# Nanobody variants against a DUF4258 domain-containing protein

The target is a DUF4258 domain-containing protein.

Target sequence: MDIEKIRDKIRKGQYRLTVHAAIRSKERGITTGDMEAAILNGEIIEEYPNDKPFPSYLIYGHTLSGLPLHVVCSLAPISDIITLYLPDEKKWIDYKVRRKE

Starting nanobody, numbered sequentially rather than by an antibody scheme: DVQLVESGGGLVQPGGSLRLSCAASGRTDDIYVMGWFRQAPGKEREFIGAILYTFGKTYYAVSEKGRFTISRDNSKNTLYLQMNSLRPEDTAVYYCAALLGDDYADSPGQDGYWGQGTLVTVSS

Here is the predicted structure of the unmutated complex.
């Protein structure tokens, strides 16, 4: 999967936040600019090709202030931002690899 | 957690119609998408269609040709599948499924939540 397909959607503003993602963004102090930056500077670390109706991807990048950020989004005519969070080191090795259990 | 319970299955004659329901409870505010699947004996589970919960937009499998319609009630807690012009090959167990936004952080592979299924039999 080429992350540039997602980045093109971001640059063109062809994305939208789900209610869930918008609530989490506000709760966690993550701006739209932070989310965009993380997608533009980050990398896909997990893929969910069997998600319906469209596949989705977990992107690891950094906020404008340099904090690690995970963004889950779909690749569709309009990219849905499904959720976003600061990765918890208890659940992630180097912010990239899920810990078991 | 979200719990999904399907209902409305049964025996119906070819050409008939049937409406399936899926009642959702629990953390329904976290639902990103809900959808319908079916599995006929000896076949792989087949995606039918889904609705994105924030936006209300429905999407159907490419193979679906307009006989089935997905909708939800005003409370957004019940998902429906209206099936028209039923054929014997539509005989299957029909499943409701949901994906929640929070589960992406916690669950490898993102399997989602599934109901128990409801049997639809199309025969004369």
């Amino acid at each position: 999967m080429d992350i540039e397909k997602i980045r093109d959607k971001i640059r063109k503003g062809q994305y939208r936040l789900t209610v869930h993602a918008a609530i989490r963004s506000k709760e966690r102090g993550i701006t739209t600019g932070d989310m965009e930056a993380a997608i533009l500077n980050g990398e896909i670390i997990e893929e969910y090709p069997n998600d319906k109706p469209f596949p989705s991807y977990l992107i690891y990048g950094h906020t404008l202030s340099g904090l690690p950020l995970h963004v889950v989004c779909s690749l569709a005519p309009i990219s849905d931002i499904i959720t976003l969070y600061l990765p918890d080191e208890k659940k992630w090795i180097d912010y990239k690899v899920r810990r078991k259990e | 957690d979200v719990q999904l319970v399907e209902s409305g299955g049964g025996l119906v004659q070819p050409g008939g119609s049937l409406r399936l329901s899926c009642a959702a409870s629990g953390r329904t505010d976290d639902i990103y998408v809900m959808g319908w699947f079916r599995q006929a004996p000896g076949k792989e589970r087949e995606f039918i269609g889904a609705i994105l919960y924030t936006f209300g937009k429905t999407y159907y499998a490419v193979s679906e040709k307009g006989r089935f319609t997905i909708s939800r009630d005003n409370s957004k807690n019940t998902l429906y599948l209206q099936m028209n012009s039923l054929r014997p090959e539509d005989t299957a167990v029909y499943y409701c499924a949901a994906l929640l936004g929070d589960d992406y952080a916690d669950s490898p592979g993102q399997d989602g939540y599934w109901g128990q299924g409801t049997l639809v039999t199309v025969s004369s």

All structures and binding effects described here are computed predictions, not measurements.

## Asp106 to Trp

In the starting binder, Asp106 of CDR3 forms a salt bridge with the target's Lys91. Changing it to Trp is predicted to diminish binding sharply, so the start remains the running best. The variant cannot be placed reliably on the target. Likely reasons are the lost negative charge and the difficulty of fitting a large indole into a polar spot.

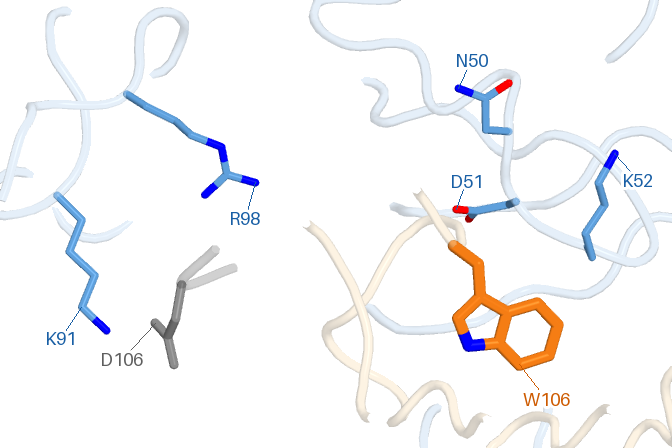
Binder Asp106 to Trp, overlaid on the earlier pose near target Lys91 and Arg98, with the old side chain gray, the new one orange and target residues blue. The close-ups each come from a single predicted structure, whose polar contacts are dashed; a bond that most other predictions lack is treated as absent in the text.

## Thr54 to Asp and Gly101 to Ala

Thr54 in CDR2 rests against target Thr18 and Val19 and hydrogen bonds to the Val19 backbone. Gly101 in CDR3 only grazes target His20, Ile82 and Thr83. With Asp and Ala in their places, the variant ranks higher and becomes the running best.

Asp54 keeps the threonine's contacts, and Ala101 now packs against target His20, although binder Asp30 loses its salt bridge to target Arg24. The added methyl may fill a small gap, but neither change is tested alone, so the credit belongs to the pair.

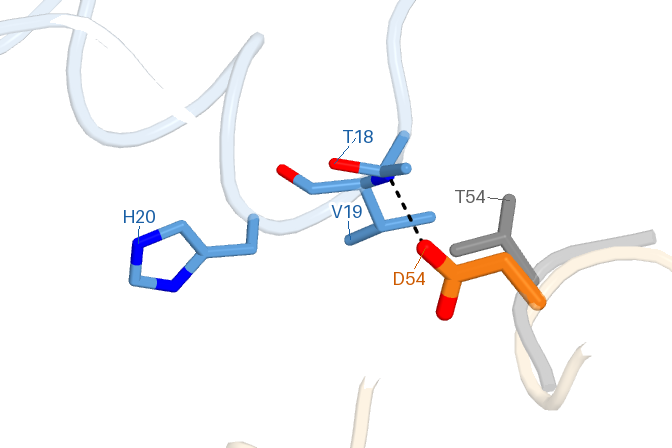
Binder Thr54 to Asp beside target Thr18, Val19 and His20.

## Ala101 to Asn

The binder's new Ala101, which lies against target His20, changes to Asn. This variant is expected to be a much weaker binder and is dropped. No dependable bound arrangement emerges, suggesting that the space by the histidine accepts a methyl but not a larger, polar amide.

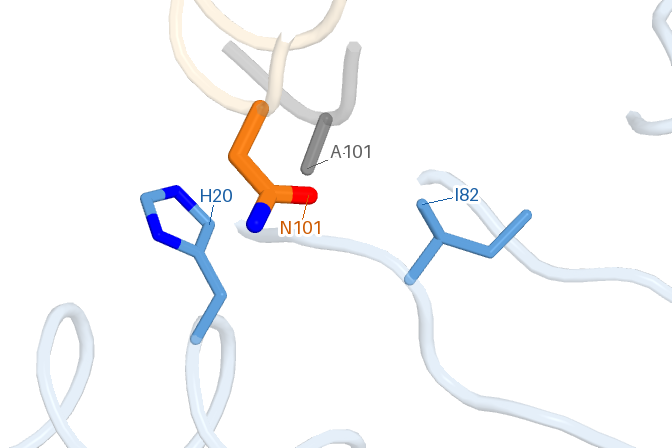
Binder Ala101 to Asn with target His20 and Ile82.

## Tyr32 to Arg

Tyr32 in CDR1 lies across target Thr18, Asp80 and Ile82. With Arg here, the design ranks far lower than the running best, so Tyr stays. The prediction finds no convincing complex. Arg could in principle pair with target Asp80, but a flexible, charged chain is probably a poor substitute for a ring over the threonine and isoleucine.

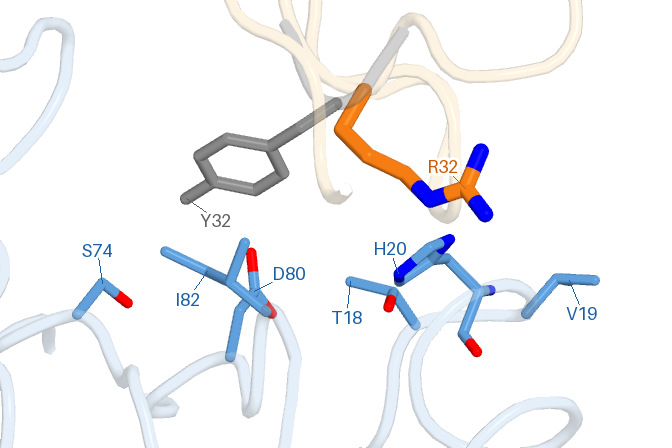
Binder Tyr32 to Arg, overlaid on the earlier pose near target Thr18, Asp80 and Ile82.

## Pro108 to Ile

Pro108 in CDR3 leans on target Arg98. Changing it to Ile leaves predicted binding about the same, and the running best keeps Pro. Ile108 makes no consistent target contact, while binder Tyr32 gains a hydrogen bond to target Asp80. Either the proline's contact is worth little or that bond offsets its loss.

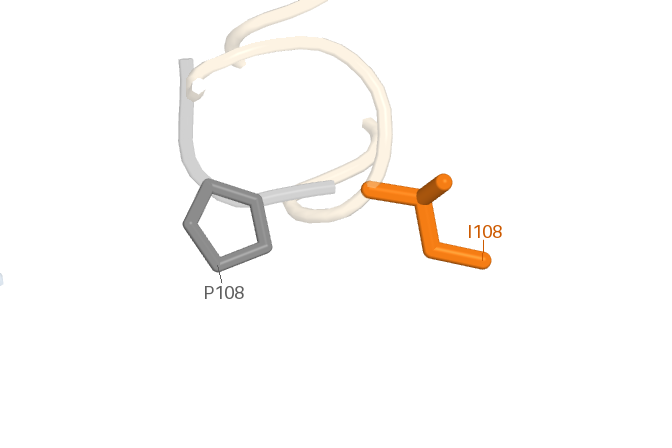
Binder Pro108 to Ile, with the old binder overlaid on the new pose and no target residue near enough to draw.

## Asp54 to Gly and Gln110 to Asn

Binder Asp54, which sits against target Thr18 and Val19 and bonds to the latter's backbone, becomes Gly. Gln110 in CDR3, in light contact with target Tyr48 and Asp51, becomes Asn. The pair is predicted to bind far worse and is not kept.

Gly54 merely brushes target Val19, and Asn110 has no lasting contact. Losing the packing and hydrogen bond at position 54 is a plausible cause, though shortening residue 110 may contribute.

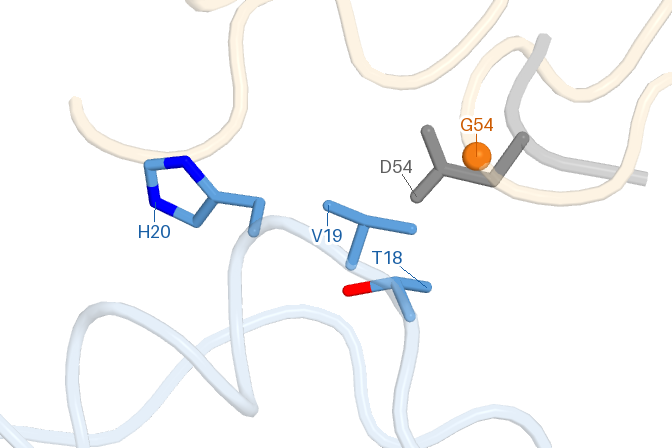
Binder Asp54 to Gly next to target Thr18, Val19 and His20.

## Leu99 to Asn and Tyr104 to Phe

Both changes are in CDR3. Leu99 packs against target Asp51. Tyr104 nestles among target Tyr48, Val72 and Ile82, hydrogen bonds to Asp51, and uses its backbone to bond with Arg98. With Asn99 and Phe104, the variant ranks far lower, leaving the running best unchanged.

Phe104 preserves the ring packing but loses the hydrogen bonds, and Asn99 no longer holds a contact. Both changes remove a partner of target Asp51, which may explain the drop without showing which matters more.

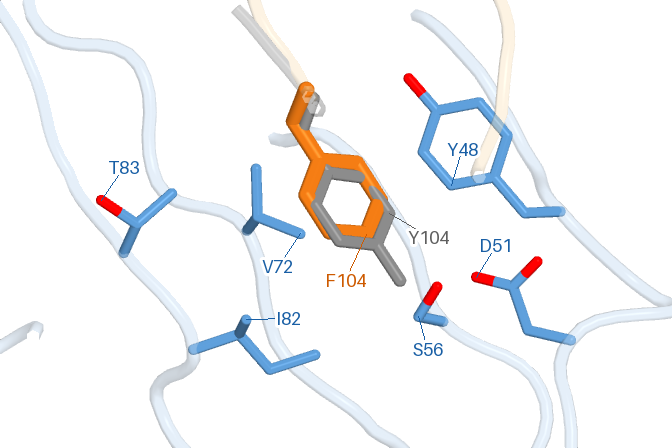
Binder Tyr104 to Phe among target Tyr48, Asp51, Val72 and Ile82.

## Phe55 to Tyr

Phe55 in CDR2 contacts target Arg16, Thr18 and Asp80. The Tyr variant ranks about level with the running best and is not adopted. Its ring keeps only the Arg16 packing, but it adds a hydrogen bond to the backbone of target Leu17. The backbone of binder Ser107 also bonds to target Arg98. The gains and losses appear to cancel.

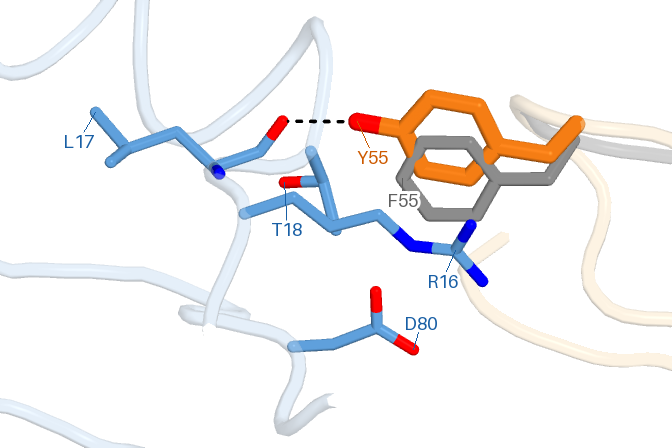
Binder Phe55 to Tyr with target Arg16, Leu17, Thr18 and Asp80.

## Asp54 to Thr, Tyr104 to His and Ala105 to Glu

Binder Asp54, against target Thr18 and Val19, returns to Thr. Binder Tyr104, seated on target Tyr48, Val72 and Ile82, becomes His. Its neighbor Ala105, which touches target Tyr85 and bonds through its backbone to Arg98, becomes Glu. Together these are predicted to diminish binding greatly, and none is carried forward.

His104 keeps the hydrogen bonds but loses target Ile82. Glu105 keeps Tyr85 but loses the Arg98 bond, and Thr54 only skims Val19. Binder Asp102 also loses its bonds to target His20 and Arg24, while binder Tyr32 gains one to Asp80. The smaller ring may fill its site less well, but the losses are too scattered to blame on one change.

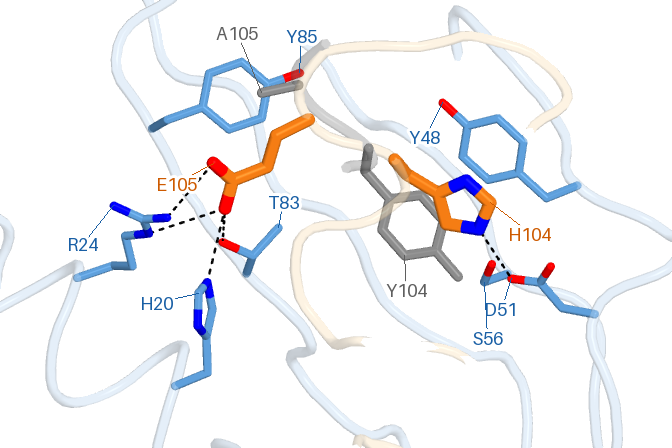
Binder Tyr104 to His and Ala105 to Glu near target Arg24, Tyr48, Asp51 and Tyr85.

## Asp102 to Tyr

Asp102 in CDR3 packs and hydrogen bonds with target His20 and forms a salt bridge with Arg24. The Tyr variant is predicted to bind worse, so Asp remains.

Tyr102 makes only glancing contact with His20. Binder Leu99 comes away from target Asp51, although binder Tyr32 gains a bond to target Asp80. The bulky ring seems to give up polar contacts without supplying useful packing in return.

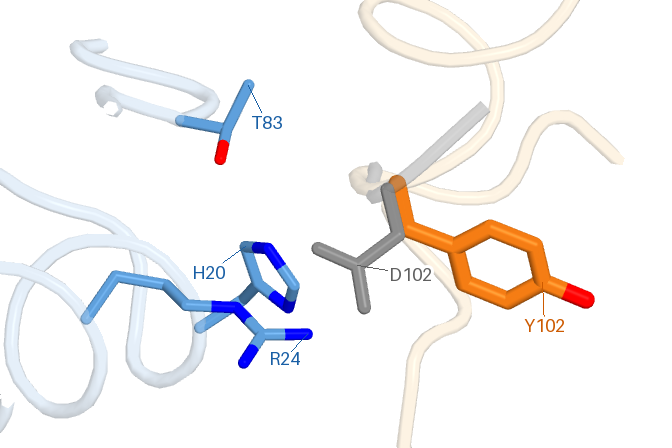
Binder Asp102 to Tyr beside target His20, Arg24 and Thr83.

## Tyr32 to Met, Tyr59 to Val and Pro108 to Ile

Binder Tyr32 covers target Thr18, Asp80 and Ile82, Tyr59 in CDR2 lies on target Pro53 and Phe54, and binder Pro108 meets target Arg98. Changing them to Met, Val and Ile gives what is expected to be a far weaker binder, which is set aside.

Its position on the target is too uncertain to read contacts from. Since Ile108 alone makes little difference, the loss of one or both aromatic rings is the likelier cause.

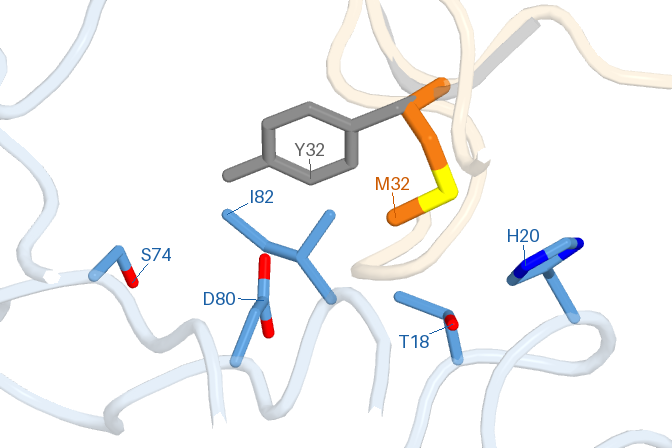
Binder Tyr32 to Met, overlaid on the earlier pose near target Thr18, Asp80 and Ile82.

## Phe55 to Ser and Tyr59 to Leu

In CDR2, Ser replaces the Phe55 ring that touches target Arg16, Thr18 and Asp80, and Leu replaces the Tyr59 ring over target Pro53 and Phe54. The variant ranks far lower, and the running best stands. There is no trustworthy model of this complex. The loop probably needs more packing surface than Ser and Leu offer together, though their effects cannot be separated.

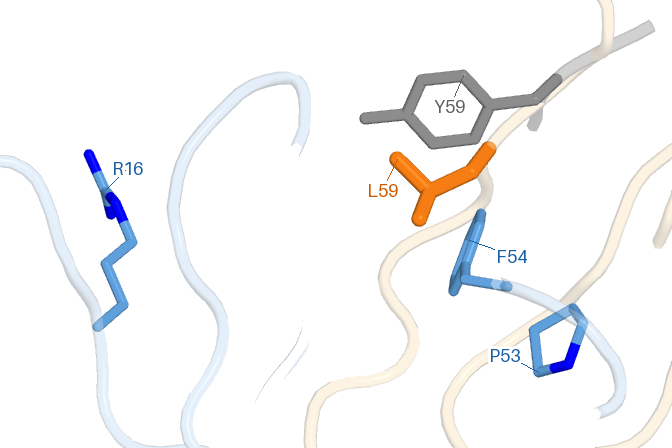
Binder Tyr59 to Leu with target Arg16, Pro53 and Phe54.

## Gln110 to Met

Binder Gln110, just within reach of target Tyr48 and Asp51, changes to Met. Predicted binding is essentially unchanged, and Met is not kept. It does pack against Tyr48, as suits a nonpolar side chain, but that contact alone apparently adds little.

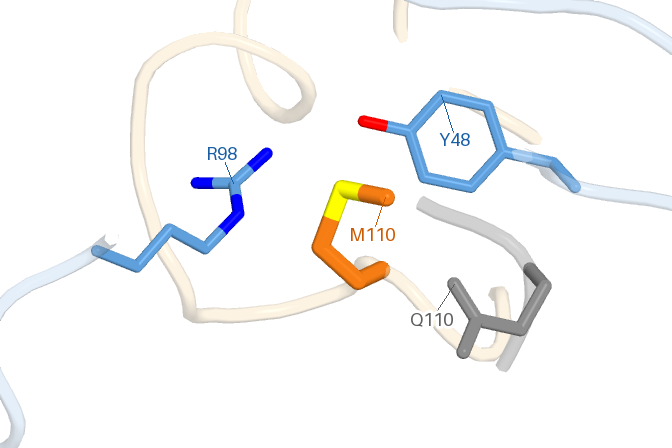
Binder Gln110 to Met near target Tyr48 and Arg98, with the old binder overlaid on the new pose.

## Gln110 to Pro

The same binder Gln110, at the fringe of target Tyr48 and Asp51, now becomes Pro. This is predicted to boost binding, and the variant takes over as the running best.

Pro110 packs against Tyr48, and nearby hydrogen bonds rearrange. The backbone bond to target Arg98 passes from binder Ala105 to Asp106, and binder Ser107 bonds to the backbone of target Arg99. Because Met also reaches Tyr48, the benefit may come from the shape this loop adopts more than from the packing itself.

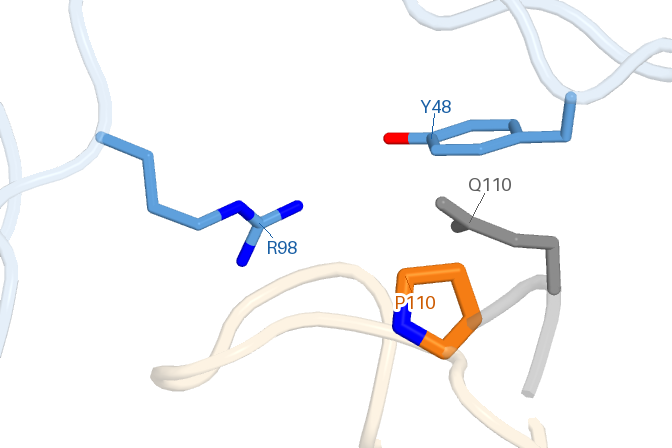
Binder Gln110 to Pro near target Tyr48 and Arg98, with the old binder overlaid on the new pose.

## Asp103 to Gly and Gly109 to Ile

Asp103 and Gly109 in CDR3 each have only marginal contact with target Arg98. With Gly103 and Ile109, the design is predicted to bind much worse and is discarded.

Neither new residue holds a target contact, and the whole binder shifts. Its Asp30 loses a hydrogen bond to target His20, while framework Phe37 and Phe47 lose their packing on target Lys52 and Pro53, respectively. Adding one glycine and removing another may reshape CDR3, which would explain effects so far from the changes.

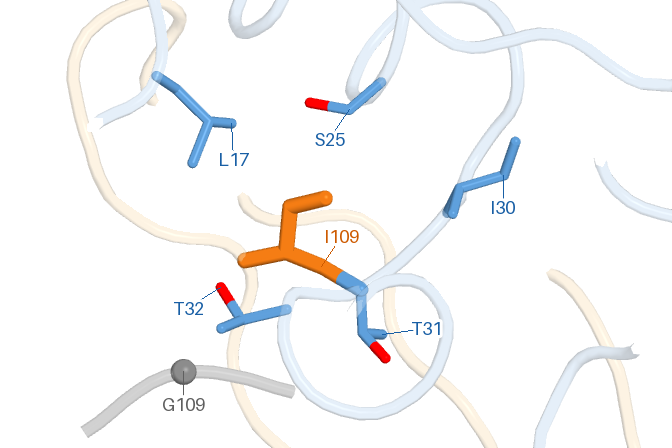
Binder Gly109 to Ile near target Leu17, Ser25 and Ile30, with the old binder overlaid on the new pose.

## Phe55 to Ile, Asp102 to Gln and Gly112 to Tyr

Binder Phe55, against target Arg16, Thr18 and Asp80, becomes Ile. Binder Asp102, bonded to target His20 and Arg24, becomes Gln. Gly112 in CDR3, which has no regular target contact, becomes Tyr. The variant ranks higher, and all three changes enter the running best.

Tyr112 hydrogen bonds to the backbone of target Asn50 and Lys52. Ile55 keeps the Arg16 contact, while Gln102 only grazes target His20, Arg24 and Arg28. Binder Asp54 gains a salt bridge to target Arg16 and binder Tyr32 bonds to target Asp80, but binder Leu52 stops packing on target Pro53. The new polar contacts plausibly outweigh those lost at position 102, though no single change can claim the gain.

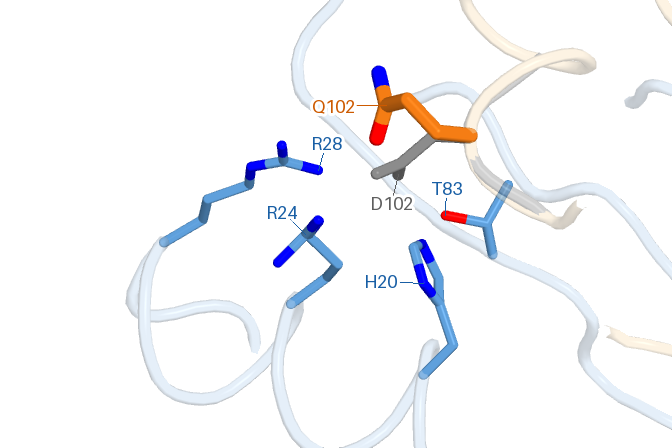
Binder Asp102 to Gln with target His20, Arg24, Arg28 and Thr83.

## Ala105 to Glu, Ser107 to Gly and Pro110 to Gly

In CDR3, Ala105 touches target Tyr85, Ser107 bonds to the backbone of target Arg99, and Pro110 rests on target Tyr48. Changing them to Glu, Gly and Gly is predicted to leave binding about where it is, so the running best stays.

Glu105 forms a salt bridge with target Arg28, hydrogen bonds to Thr83, and packs against Thr83 and Tyr85. The backbones of Gly107 and Gly110 bond to target Arg98 and Asp51, respectively. Among other shifts, binder Tyr104 and Asp106 lose their backbone bonds to Arg98. Those losses and a floppier loop may offset the new contacts.

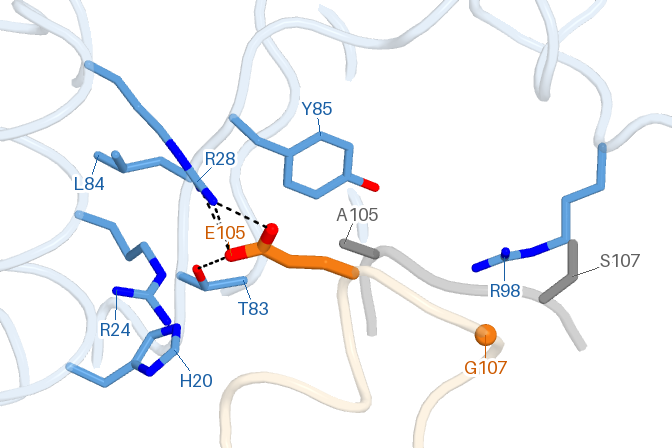
Binder Ala105 to Glu and Ser107 to Gly near target Arg28, Thr83, Tyr85 and Arg98.

## Leu52 to Val and Tyr112 to Asn

Leu52 in CDR2, lightly touching target Arg16 and Asp80, becomes Val. Binder Tyr112, bonded to the backbone of target Asn50 and Lys52, becomes Asn. The result is expected to be a much weaker binder and is not kept.

Val52 remains peripheral, and Asn112 has no stable contact. Binder Asp30 and Ser107 lose their bonds to target His20 and Arg99, although binder Val33 gains packing on target Pro53. Asn is probably too short to reach the backbone that Tyr does, but Val52 may share the blame.

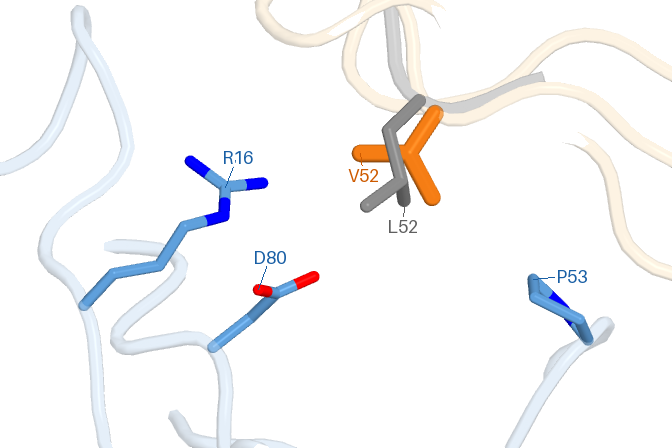
Binder Leu52 to Val beside target Arg16, Pro53 and Asp80.

## The overall best design

The best design combines Thr54 to Asp, Phe55 to Ile, Gly101 to Ala, Asp102 to Gln, Gln110 to Pro and Gly112 to Tyr. It ranks far higher than the start, and its interface is predicted with confidence.

Final sequence: DVQLVESGGGLVQPGGSLRLSCAASGRTDDIYVMGWFRQAPGKEREFIGAILYDIGKTYYAVSEKGRFTISRDNSKNTLYLQMNSLRPEDTAVYYCAALLAQDYADSPGPDYYWGQGTLVTVSS

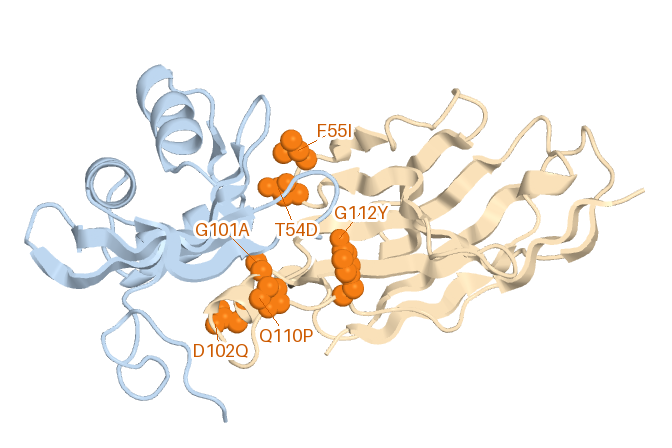
The whole final complex, with the target pale blue, the binder pale orange and side chains that differ from the start as orange spheres.

## What this target wants from a binder

The predictions favor tyrosines at binder positions 32, 59, 104 and 112. Tyr32 covers target Thr18, Asp80 and Ile82, while Tyr59 joins framework Phe37 and Phe47 along the target's Lys52 to Phe54 stretch. Tyr104 combines hydrophobic packing with a hydrogen bond to target Asp51, and Tyr112 reaches the backbone of that same loop. Of these tyrosines, only Tyr32 is tested alone.

They also favor a small Ala101 against target His20, an acidic Asp106 facing target Lys91, and Pro110 beside target Tyr48. Combined changes support Asp54 near target Arg16 and Val19, and Leu99 against target Asp51. There is more latitude at binder position 55 (Phe, Tyr or, in combination, Ile) and at 108, and the charge at 102 can go when other changes accompany it.

The changes to avoid, by these predictions, are Arg at 32, Asn at 101, Tyr at 102 and Trp at 106, along with stripping the interface tyrosines or altering Asp103 and Gly109 together. Extra contacts do not always raise a design's rank, and residues that hardly meet the target may still keep the binder in position.